# A nanobody against ribosomal protein uS10

The starting design is a 125-residue nanobody that sits across a helix and a strand of its target, small ribosomal subunit protein uS10.

Target: MSSKARIKLTGRDVQKLDELCKQIKDIAEKFGVSVKGPVPMPTKRLRIPVLKTPNGSGTGHGNATWDHWEMRIHKRLLDVGADQRTLRYIMKIEIPEDVNIQIQLIE

Starting design: EVQLVESGGGLVQPGGSLTLSCAASGFTVSNYAMAWYRQAPGKKRELVAGIFANGLTIYMDSVKGRFTISRDNAKNSVYLQMNSLRAEDTAVYYCATNGGENRGDISLGGNKALWGQGTLVTVSS

Predicted structure:
């Protein structure tokens, strides 16, 4: 059985992720290698508690409350044939600082 | 404590050879995908070579045929054999891995991997 490379993309900007997925698909098609995906994965939500300014209009006795900043982390999966030439070109892709790309070999 | 310690860097002339070592502690290297990265002055850190847990290797285009990544499970160490060195290979070299569910993965951007402190390789006449 030929090995497959699973390409995992994570980031906050869906447009950048989809653009990168298209680049990867184009590379795989250029070299005639099988492609499956992209498959979106469930969005990961990161809740970051921050200290709210006390509500002065409510006249509380300086009670600090917590608010949450939500950061959504999107994930896409692509499976491509584990062709060395294809992987070499995928490694050349310019990756924005807010995107992570990871390669896993699967059978 | 989980650590990666790189060694073996130094000054070498063009066309020369150098072997980098990465000693791991706190985990078994054969259960992880391991990789070497480098960062030249003023440049982003880039993936140089990787070895997956099953032993399969990948290399960036400019080092293929000159560099060899290897693993010694008995010494819990990863090596980068660098031959036919060129001035453009001058950089700080880092050994890295991922943990948790991503331990079998090699990161292209090197984000959130466990890193060593790096070892400097200078290729100059």
């Amino acid at each position: 059985m030929s090995s497959k490379a699973r390409i995992k993309l994570t980031g906050r900007d869906v447009q950048k992720l989809d653009e990168l997925c298209k680049q990867i698909k184009d590379i795989a098609e250029k070299f005639g290698v099988s492609v499956k995906g992209p498959v979106p994965m469930p969005t990961k939500r990161l809740r970051i508690p921050v200290l709210k300014t006390p509500n002065g209009s409510g006249t509380g006795h300086g009670n600090a409350t917590w608010d949450h900043w939500e950061m959504r982390i999107h994930k896409r999966l692509l499976d491509v044939g584990a062709d060395q030439r294809t992987l070499r070109y995928i490694m050349k892709i310019e990756i924005p600082e807010d995107v992570n790309i990871q390669i896993q070999l699967i059978e | 404590e989980v650590q990666l310690v790189e060694s073996g860097g130094g000054l070498v002339q063009p066309g020369g050879s150098l072997t980098l070592s990465c000693a791991a502690s706190g985990f078994t290297v054969s259960n992880y995908a391991m990789a070497w990265y480098r960062q030249a002055p003023g440049k982003k850190r880039e993936l140089v070579a990787g070895i997956f847990a099953n032993g399969l290797t990948i290399y960036m285009d400019s080092v293929k045929g000159r560099f060899t990544i290897s693993r010694d499970n008995a010494k819990n160490s990863v090596y980068l054999q660098m031959n036919s060195l060129r001035a453009e290979d001058t950089a700080v070299y880092y050994c890295a891995t991922n943990g948790g569910e991503n331990r079998g993965d090699i990161s292209l951007g090197g984000n959130k991997a466990l890193w060593g402190q790096g070892t400097l390789v200078t290729v100059s006449s």

Numbering is sequential along each chain, not an antibody scheme. In CDR3, binder Ile106 and Leu108 form backbone hydrogen bonds with the target strand at Ile103 and Ile101. CDR2 covers target Met91, Ile103 and Leu105, while framework Asp61 forms salt bridges with target Arg88 and Lys92.

All structures and outcomes here are computed, and none has been confirmed by experiment. Each variant is built on and compared with the template, the best design so far.

## Variant 1

Binder aspartate 105 goes to valine and isoleucine 106 to phenylalanine. Asp105 forms a salt bridge with target Lys8 and touches Gln102; Ile106 bonds to target Ile103. The predicted loss is large. The model finds no reliable placement for this binder, so contacts cannot explain it.

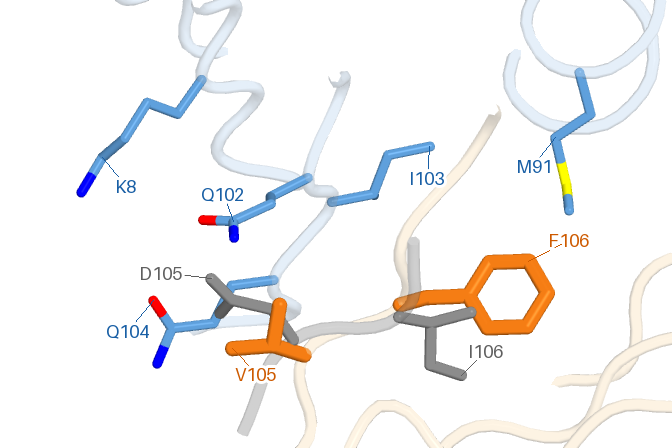
Aspartate 105 to valine and isoleucine 106 to phenylalanine (old side chains gray, new orange), with target Lys8, Gln102 and Ile103 in blue. These views use one predicted model apiece and draw its polar contacts as dashes; the description keeps to bonds found in a majority of the models.

## Variant 2

Binder leucine 56, which touches target Leu105, goes to phenylalanine, again with aspartate 105 to valine. The pair ranks far better and becomes the template.

Phe56 reaches target Ala82, Gln84, Leu87 and Leu105, while Val105 gives up the salt bridge and lies against target Gln102 and Gln104. Binder Thr57 gains a hydrogen bond to target Gln84, and binder Ser107 loses one to target Gln102. The ring plausibly fills the patch better, though neither substitution is isolated.

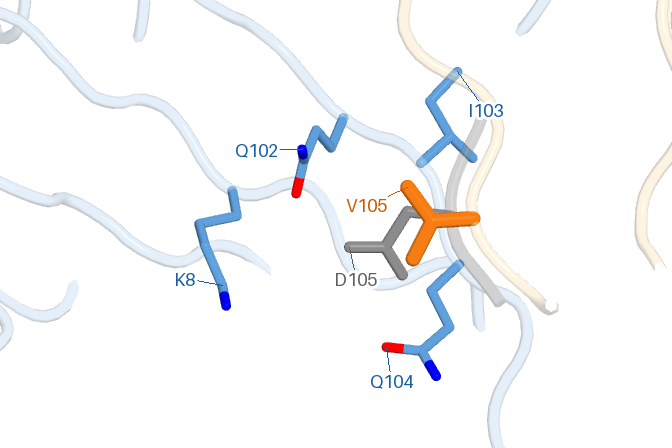
Aspartate 105 to valine, near target Lys8, Gln102 and Gln104.

## Variant 3

Binder tyrosine 59 goes to valine and serine 107 to isoleucine. The first grazes target Arg88 and Met91, the second target Asn100 through Gln102. By the model, this variant is far less likely to bind. The new contacts are just as faint, leaving the drop unexplained.

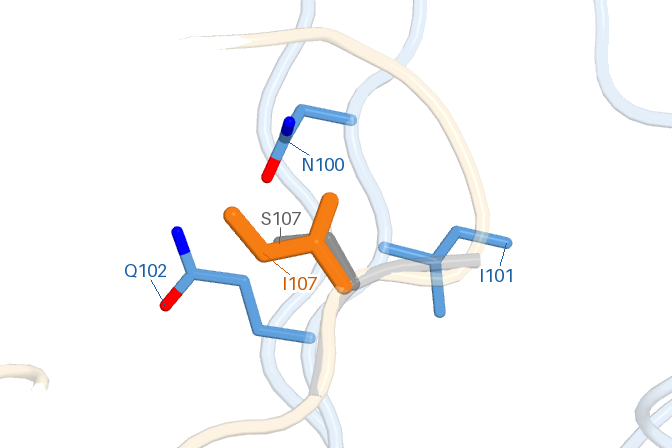
Serine 107 to isoleucine, beside target Asn100, Ile101 and Gln102.

## Variant 4

Binder phenylalanine 56 goes to serine and isoleucine 58 to leucine; both originals touch target Leu87. The pair is predicted to impair binding. Leu58 keeps target Leu87 and Met91, but Ser56 only brushes target Leu105, and binder Thr57 loses a hydrogen bond to target Gln84. Lost ring packing is the likely cause.

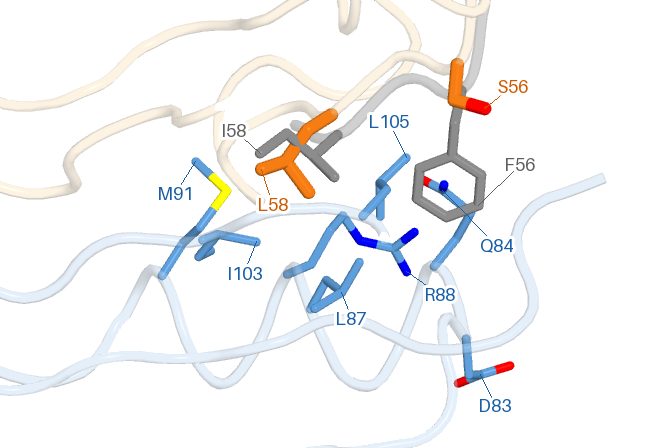
Phenylalanine 56 to serine and isoleucine 58 to leucine, near target Leu87, Met91 and Leu105.

## Variant 5

Binder lysine 112, a CDR3 residue without persistent target contact, goes to glutamate. The result is a predicted gain, and Glu112 joins Phe56 and Val105 in the template. It has no persistent contact either, so any explanation, such as longer-range electrostatics or loop shape, is conjecture.

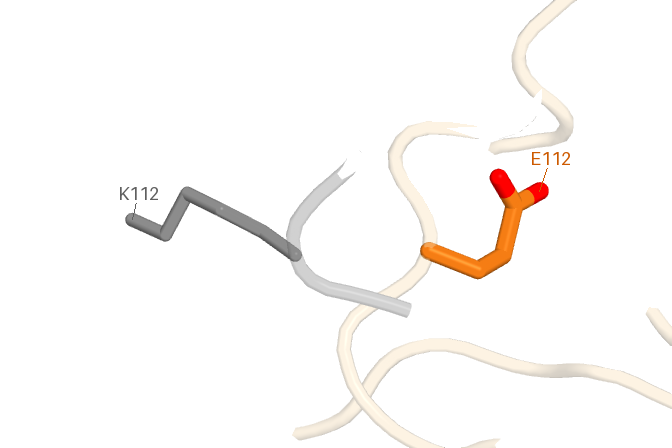
Lysine 112 to glutamate, with the old binder overlaid on the new pose and no target residue close enough to draw.

## Variant 6

Binder phenylalanine 56, on the patch around target Leu87, goes to arginine, and valine 105, against target Gln102 and Gln104, to threonine. This variant ranks worse.

Thr105 keeps both partners. Arg56 bonds to the backbone of target Ala82 but leaves Gln84 and Leu87, which probably outweighs new packing by binder Leu108 and Asn111.

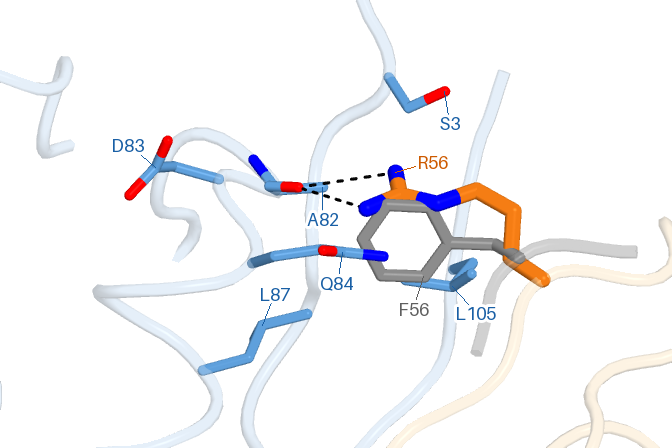
Phenylalanine 56 to arginine, among target Ala82, Gln84, Leu87 and Leu105.

## Variant 7

Binder leucine 108 goes to valine. The leucine nestles among target Met91, Ile95, Ile101 and Ile103. Predicted binding is essentially unchanged, and the template stays. Val108 loses target Met91 but keeps the isoleucines and the backbone bond, which apparently suffice.

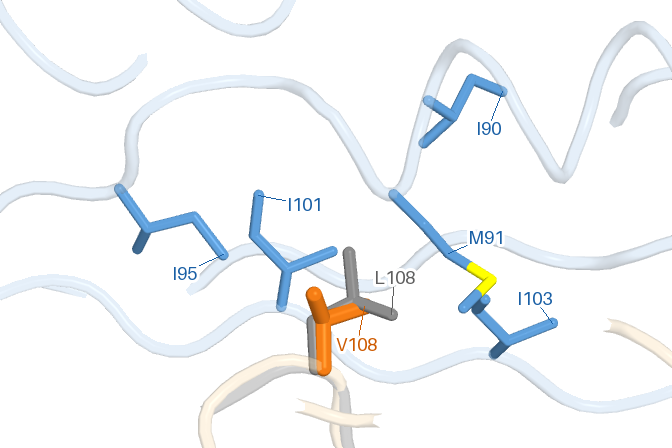
Leucine 108 to valine, facing target Met91, Ile95, Ile101 and Ile103.

## Variant 8

Binder valine 105, on the target's strand glutamines, goes to serine, and leucine 108, in the hydrophobic pocket, to tyrosine. Together they are predicted to diminish binding sharply.

Ser105 loses target Gln104. Tyr108 bonds to the backbone of target Ile90, Met91 and Ile93 but leaves Ile103. A bulky, polar-tipped ring may suit this pocket poorly, though the serine could also contribute.

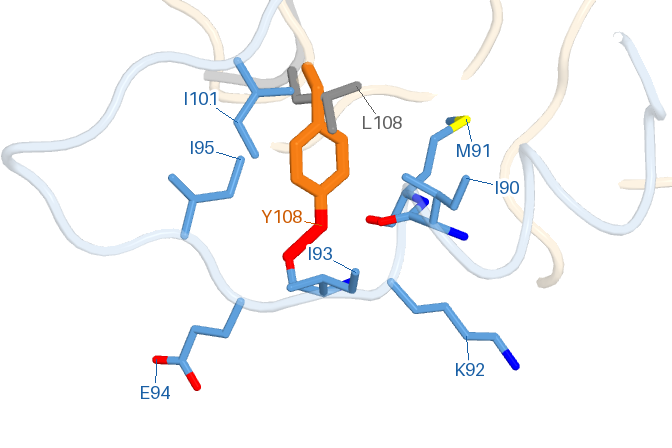
Leucine 108 to tyrosine, with target Ile90, Met91, Ile93 and Ile95.

## Variant 9

Binder threonine 57, whose backbone and side chain both bond to target Gln84, goes to serine, and the pocket's leucine 108 to tryptophan. A large predicted loss follows. Ser57 keeps only the backbone bond and Trp108 loses target Ile95, suggesting a looser CDR2, an oversized ring, or both.

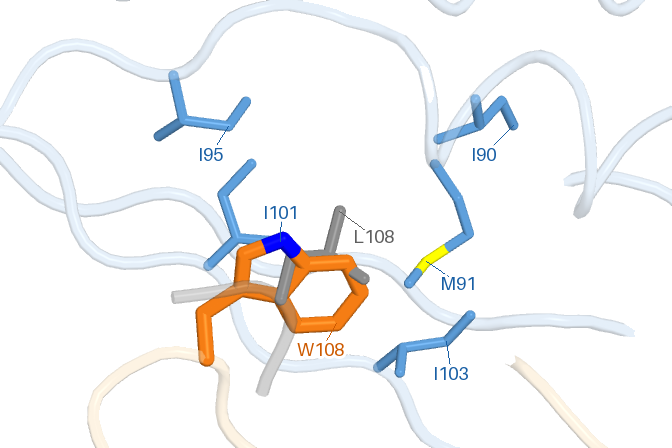
Leucine 108 to tryptophan, near target Met91, Ile95 and Ile103.

## Variant 10

Binder serine 107, in light contact with target Ile101 and Gln102, goes to leucine. The variant ranks far worse. Leu107 rests against target Gln102, but binder Thr57 loses a bond to target Gln84 and binder Asp61 its packing on target Arg88. Bulk here may shift the whole binder, and could also account for variant 3.

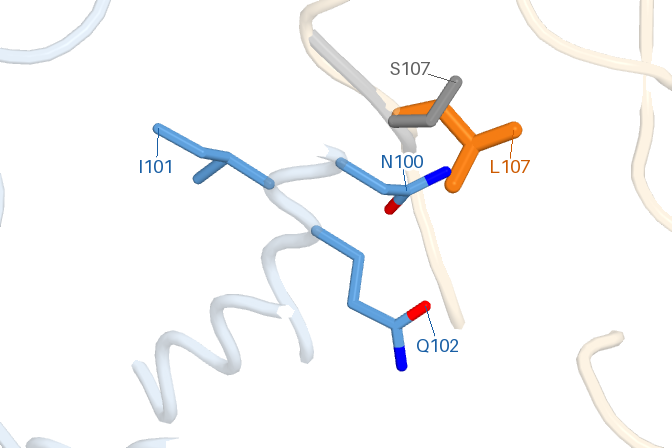
Serine 107 to leucine, beside target Asn100, Ile101 and Gln102.

## Variant 11

Binder isoleucine 106, backbone-paired with target Ile103, goes to phenylalanine alone. The model makes this variant far less likely to bind. The backbone bond survives, so contacts offer no explanation, but the result suggests that this substitution drove the loss in variant 1.

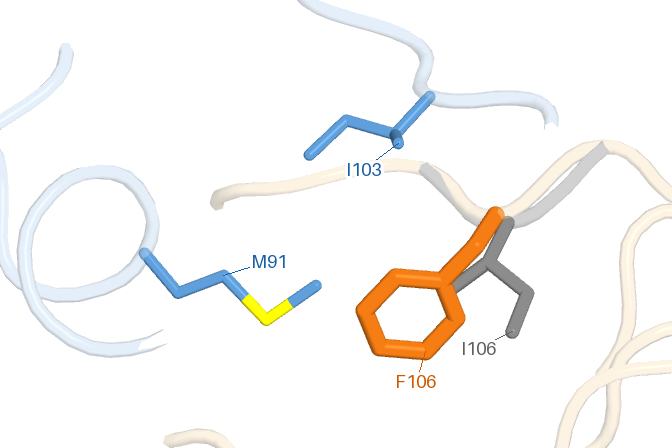
Isoleucine 106 to phenylalanine, near target Met91 and Ile103.

## Variant 12

Binder phenylalanine 52, on target Ile103 and Leu105, goes to tryptophan, and isoleucine 58, on target Leu87 and Met91, to leucine. The pair is predicted to impair binding. Both keep their partners, yet binder Thr57 loses a hydrogen bond and Asp61 some packing, perhaps because the new shapes reseat CDR2.

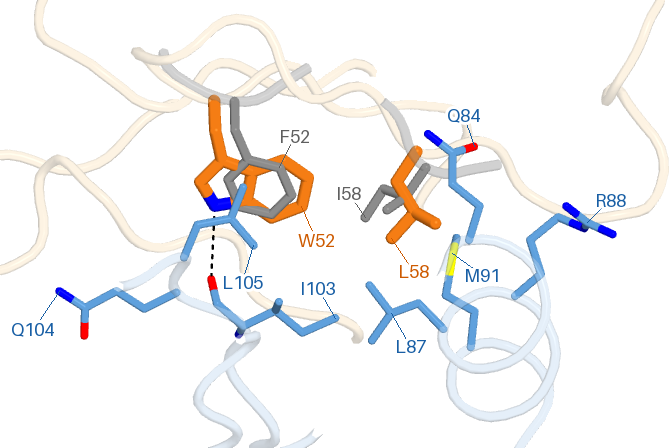
Phenylalanine 52 to tryptophan and isoleucine 58 to leucine, against target Leu87, Met91, Ile103 and Leu105.

## Variant 13

Binder phenylalanine 56 goes to threonine and threonine 57 to glycine; both originals engage target Gln84. The predicted loss is large. Thr56 touches only target Leu105, and Gly57 retains only its backbone bond, so CDR2 probably loses both packing and polar support.

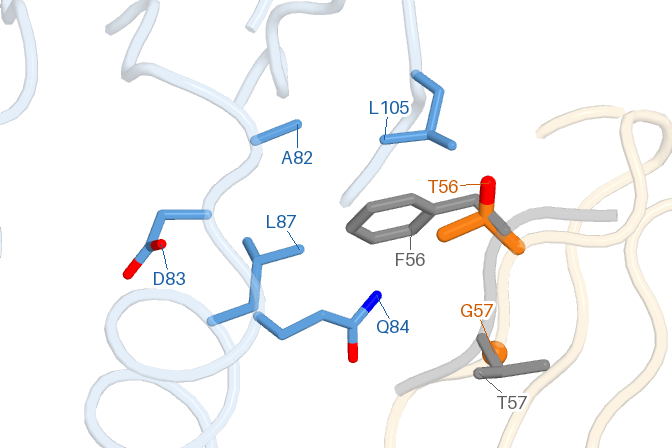
Phenylalanine 56 to threonine and threonine 57 to glycine, near target Gln84, Leu87 and Leu105.

## Variant 14

Binder asparagine 111, hydrogen-bonded to target Asn100, goes to serine. It ranks about level and is not carried forward. Ser111 merely skims target Asn100 and Gln102, so that bond appears dispensable.

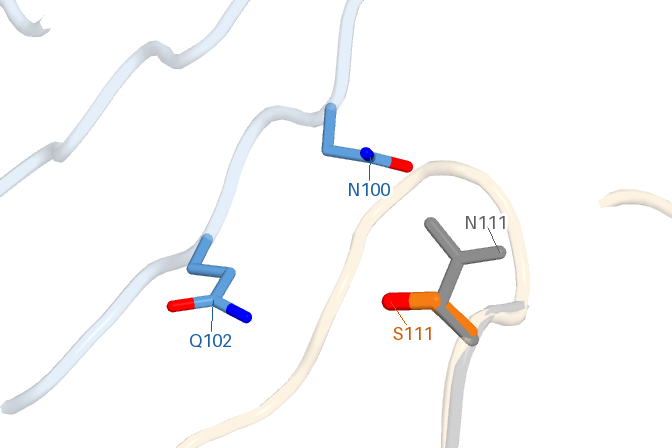
Asparagine 111 to serine, beside target Asn100 and Gln102.

## Variant 15

Binder phenylalanine 56, spanning target Ala82, Gln84, Leu87 and Leu105, goes to threonine alone. This is predicted to diminish binding. Thr56 reaches only target Leu105, and binder Thr57 loses a bond to target Gln84. The drop is smaller than in variant 13, implying that glycine added harm there.

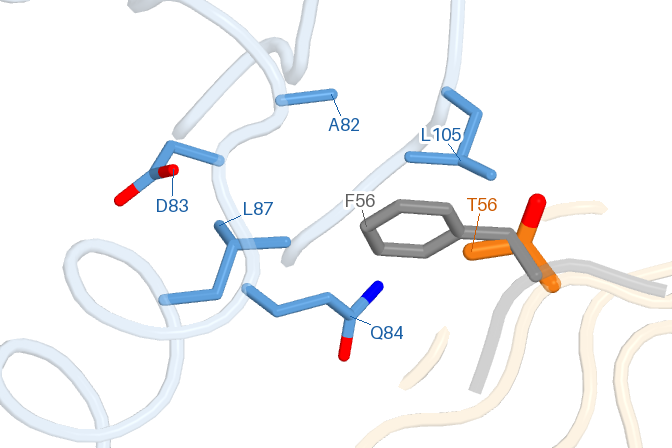
Phenylalanine 56 to threonine, with target Ala82, Gln84, Leu87 and Leu105.

## Variant 16

Binder tyrosine 59, at the fringe of target Arg88 and Met91, goes to glycine. The variant ranks worse. Contacts are unchanged and do not explain this; the tyrosine may support the nanobody's own fold.

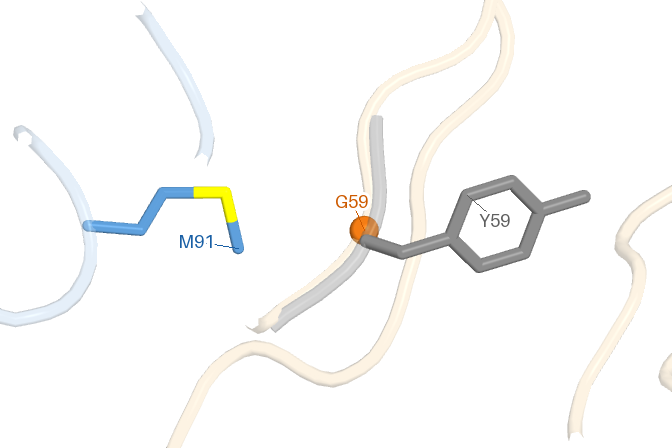
Tyrosine 59 to glycine, near target Met91.

## Variant 17

Binder valine 105, against target Gln102 and Gln104, goes to isoleucine. Predicted binding holds steady, and the template keeps valine. Ile105 touches the same glutamines, so the extra carbon seems to add little.

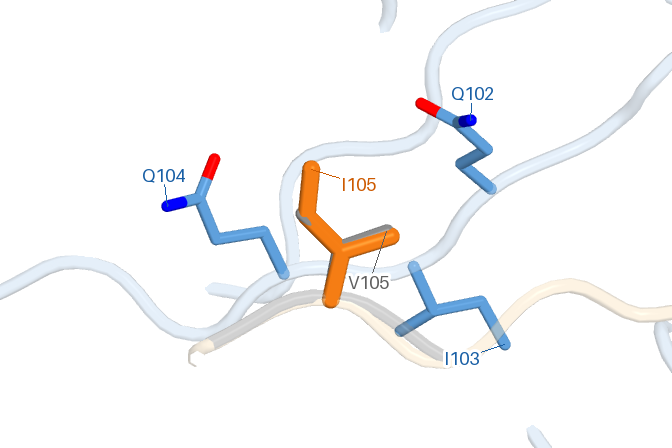
Valine 105 to isoleucine, alongside target Gln102 and Gln104.

## Variant 18

Binder threonine 57, bonded to target Gln84, goes to asparagine, and leucine 108, in the pocket, to methionine. By the model, the variant is less likely to bind. Met108 adds target Ile90, while Asn57 keeps only the backbone bond. The missing side-chain bond or methionine's flexibility could be responsible.

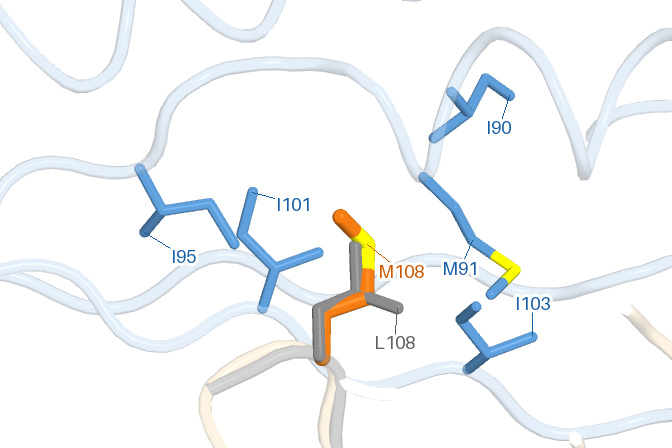
Leucine 108 to methionine, among target Ile90, Met91, Ile95 and Ile103.

## Variant 19

Binder phenylalanine 56, on the patch around target Leu87, goes to arginine alone. The outcome is a predicted loss. Arg56 bonds to target Ser3 and the Ala82 backbone but no longer covers Gln84 or Leu87, and binder Thr57 loses a hydrogen bond. New polar bonds apparently cannot replace the ring's fit.

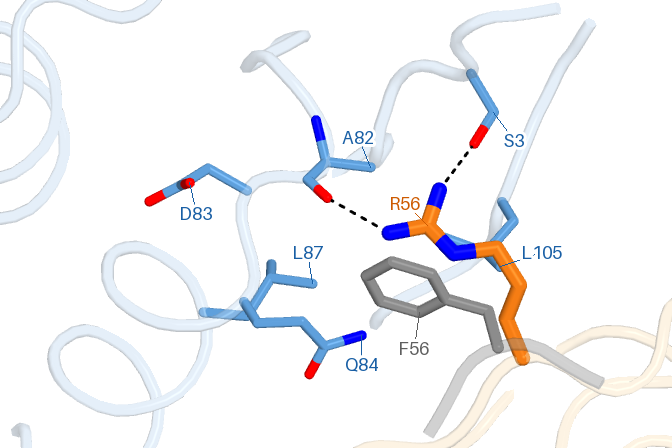
Phenylalanine 56 to arginine, near target Ser3, Ala82, Gln84 and Leu87.

## The final design and what the target wants

Variant 5 is best overall and ranks far better than the start. It carries leucine 56 to phenylalanine, aspartate 105 to valine and lysine 112 to glutamate.

Final design: EVQLVESGGGLVQPGGSLTLSCAASGFTVSNYAMAWYRQAPGKKRELVAGIFANGFTIYMDSVKGRFTISRDNAKNSVYLQMNSLRAEDTAVYYCATNGGENRGVISLGGNEALWGQGTLVTVSS

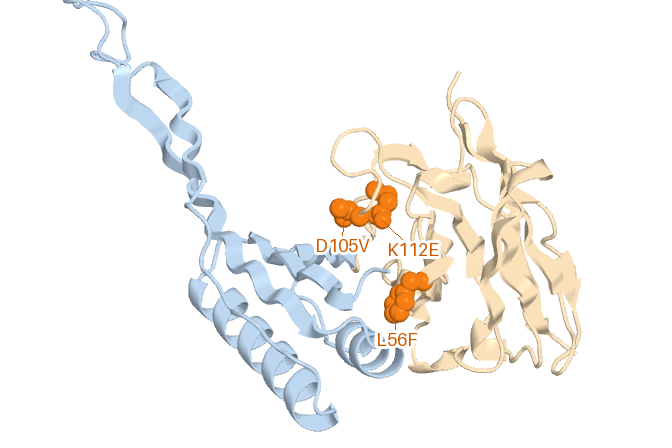
The final complex, with the target pale blue, the binder pale orange and side chains that differ from the start as orange spheres.

In CDR2, the predictions favor phenylalanine at binder position 56, covering target Ala82, Gln84, Leu87 and Leu105, with Thr57 beside it bonding to target Gln84. Binder Leu47, Phe52 and Ile58 extend the hydrophobic surface, and Asp61 pairs with target Arg88 and Lys92, though none of these binder residues is varied alone.

In CDR3, they favor backbone pairing through binder positions 106 and 108, with valine or isoleucine at 105, isoleucine at 106, a small serine at 107, and leucine or valine at 108. Glutamate is preferred to lysine at 112, while 111 tolerates serine.

They disfavor small polar residues or arginine at binder position 56, stripping away Tyr59, phenylalanine at 106 and bulky aliphatics at 107. Large aromatics at 108 also look risky, although they appear only alongside other substitutions.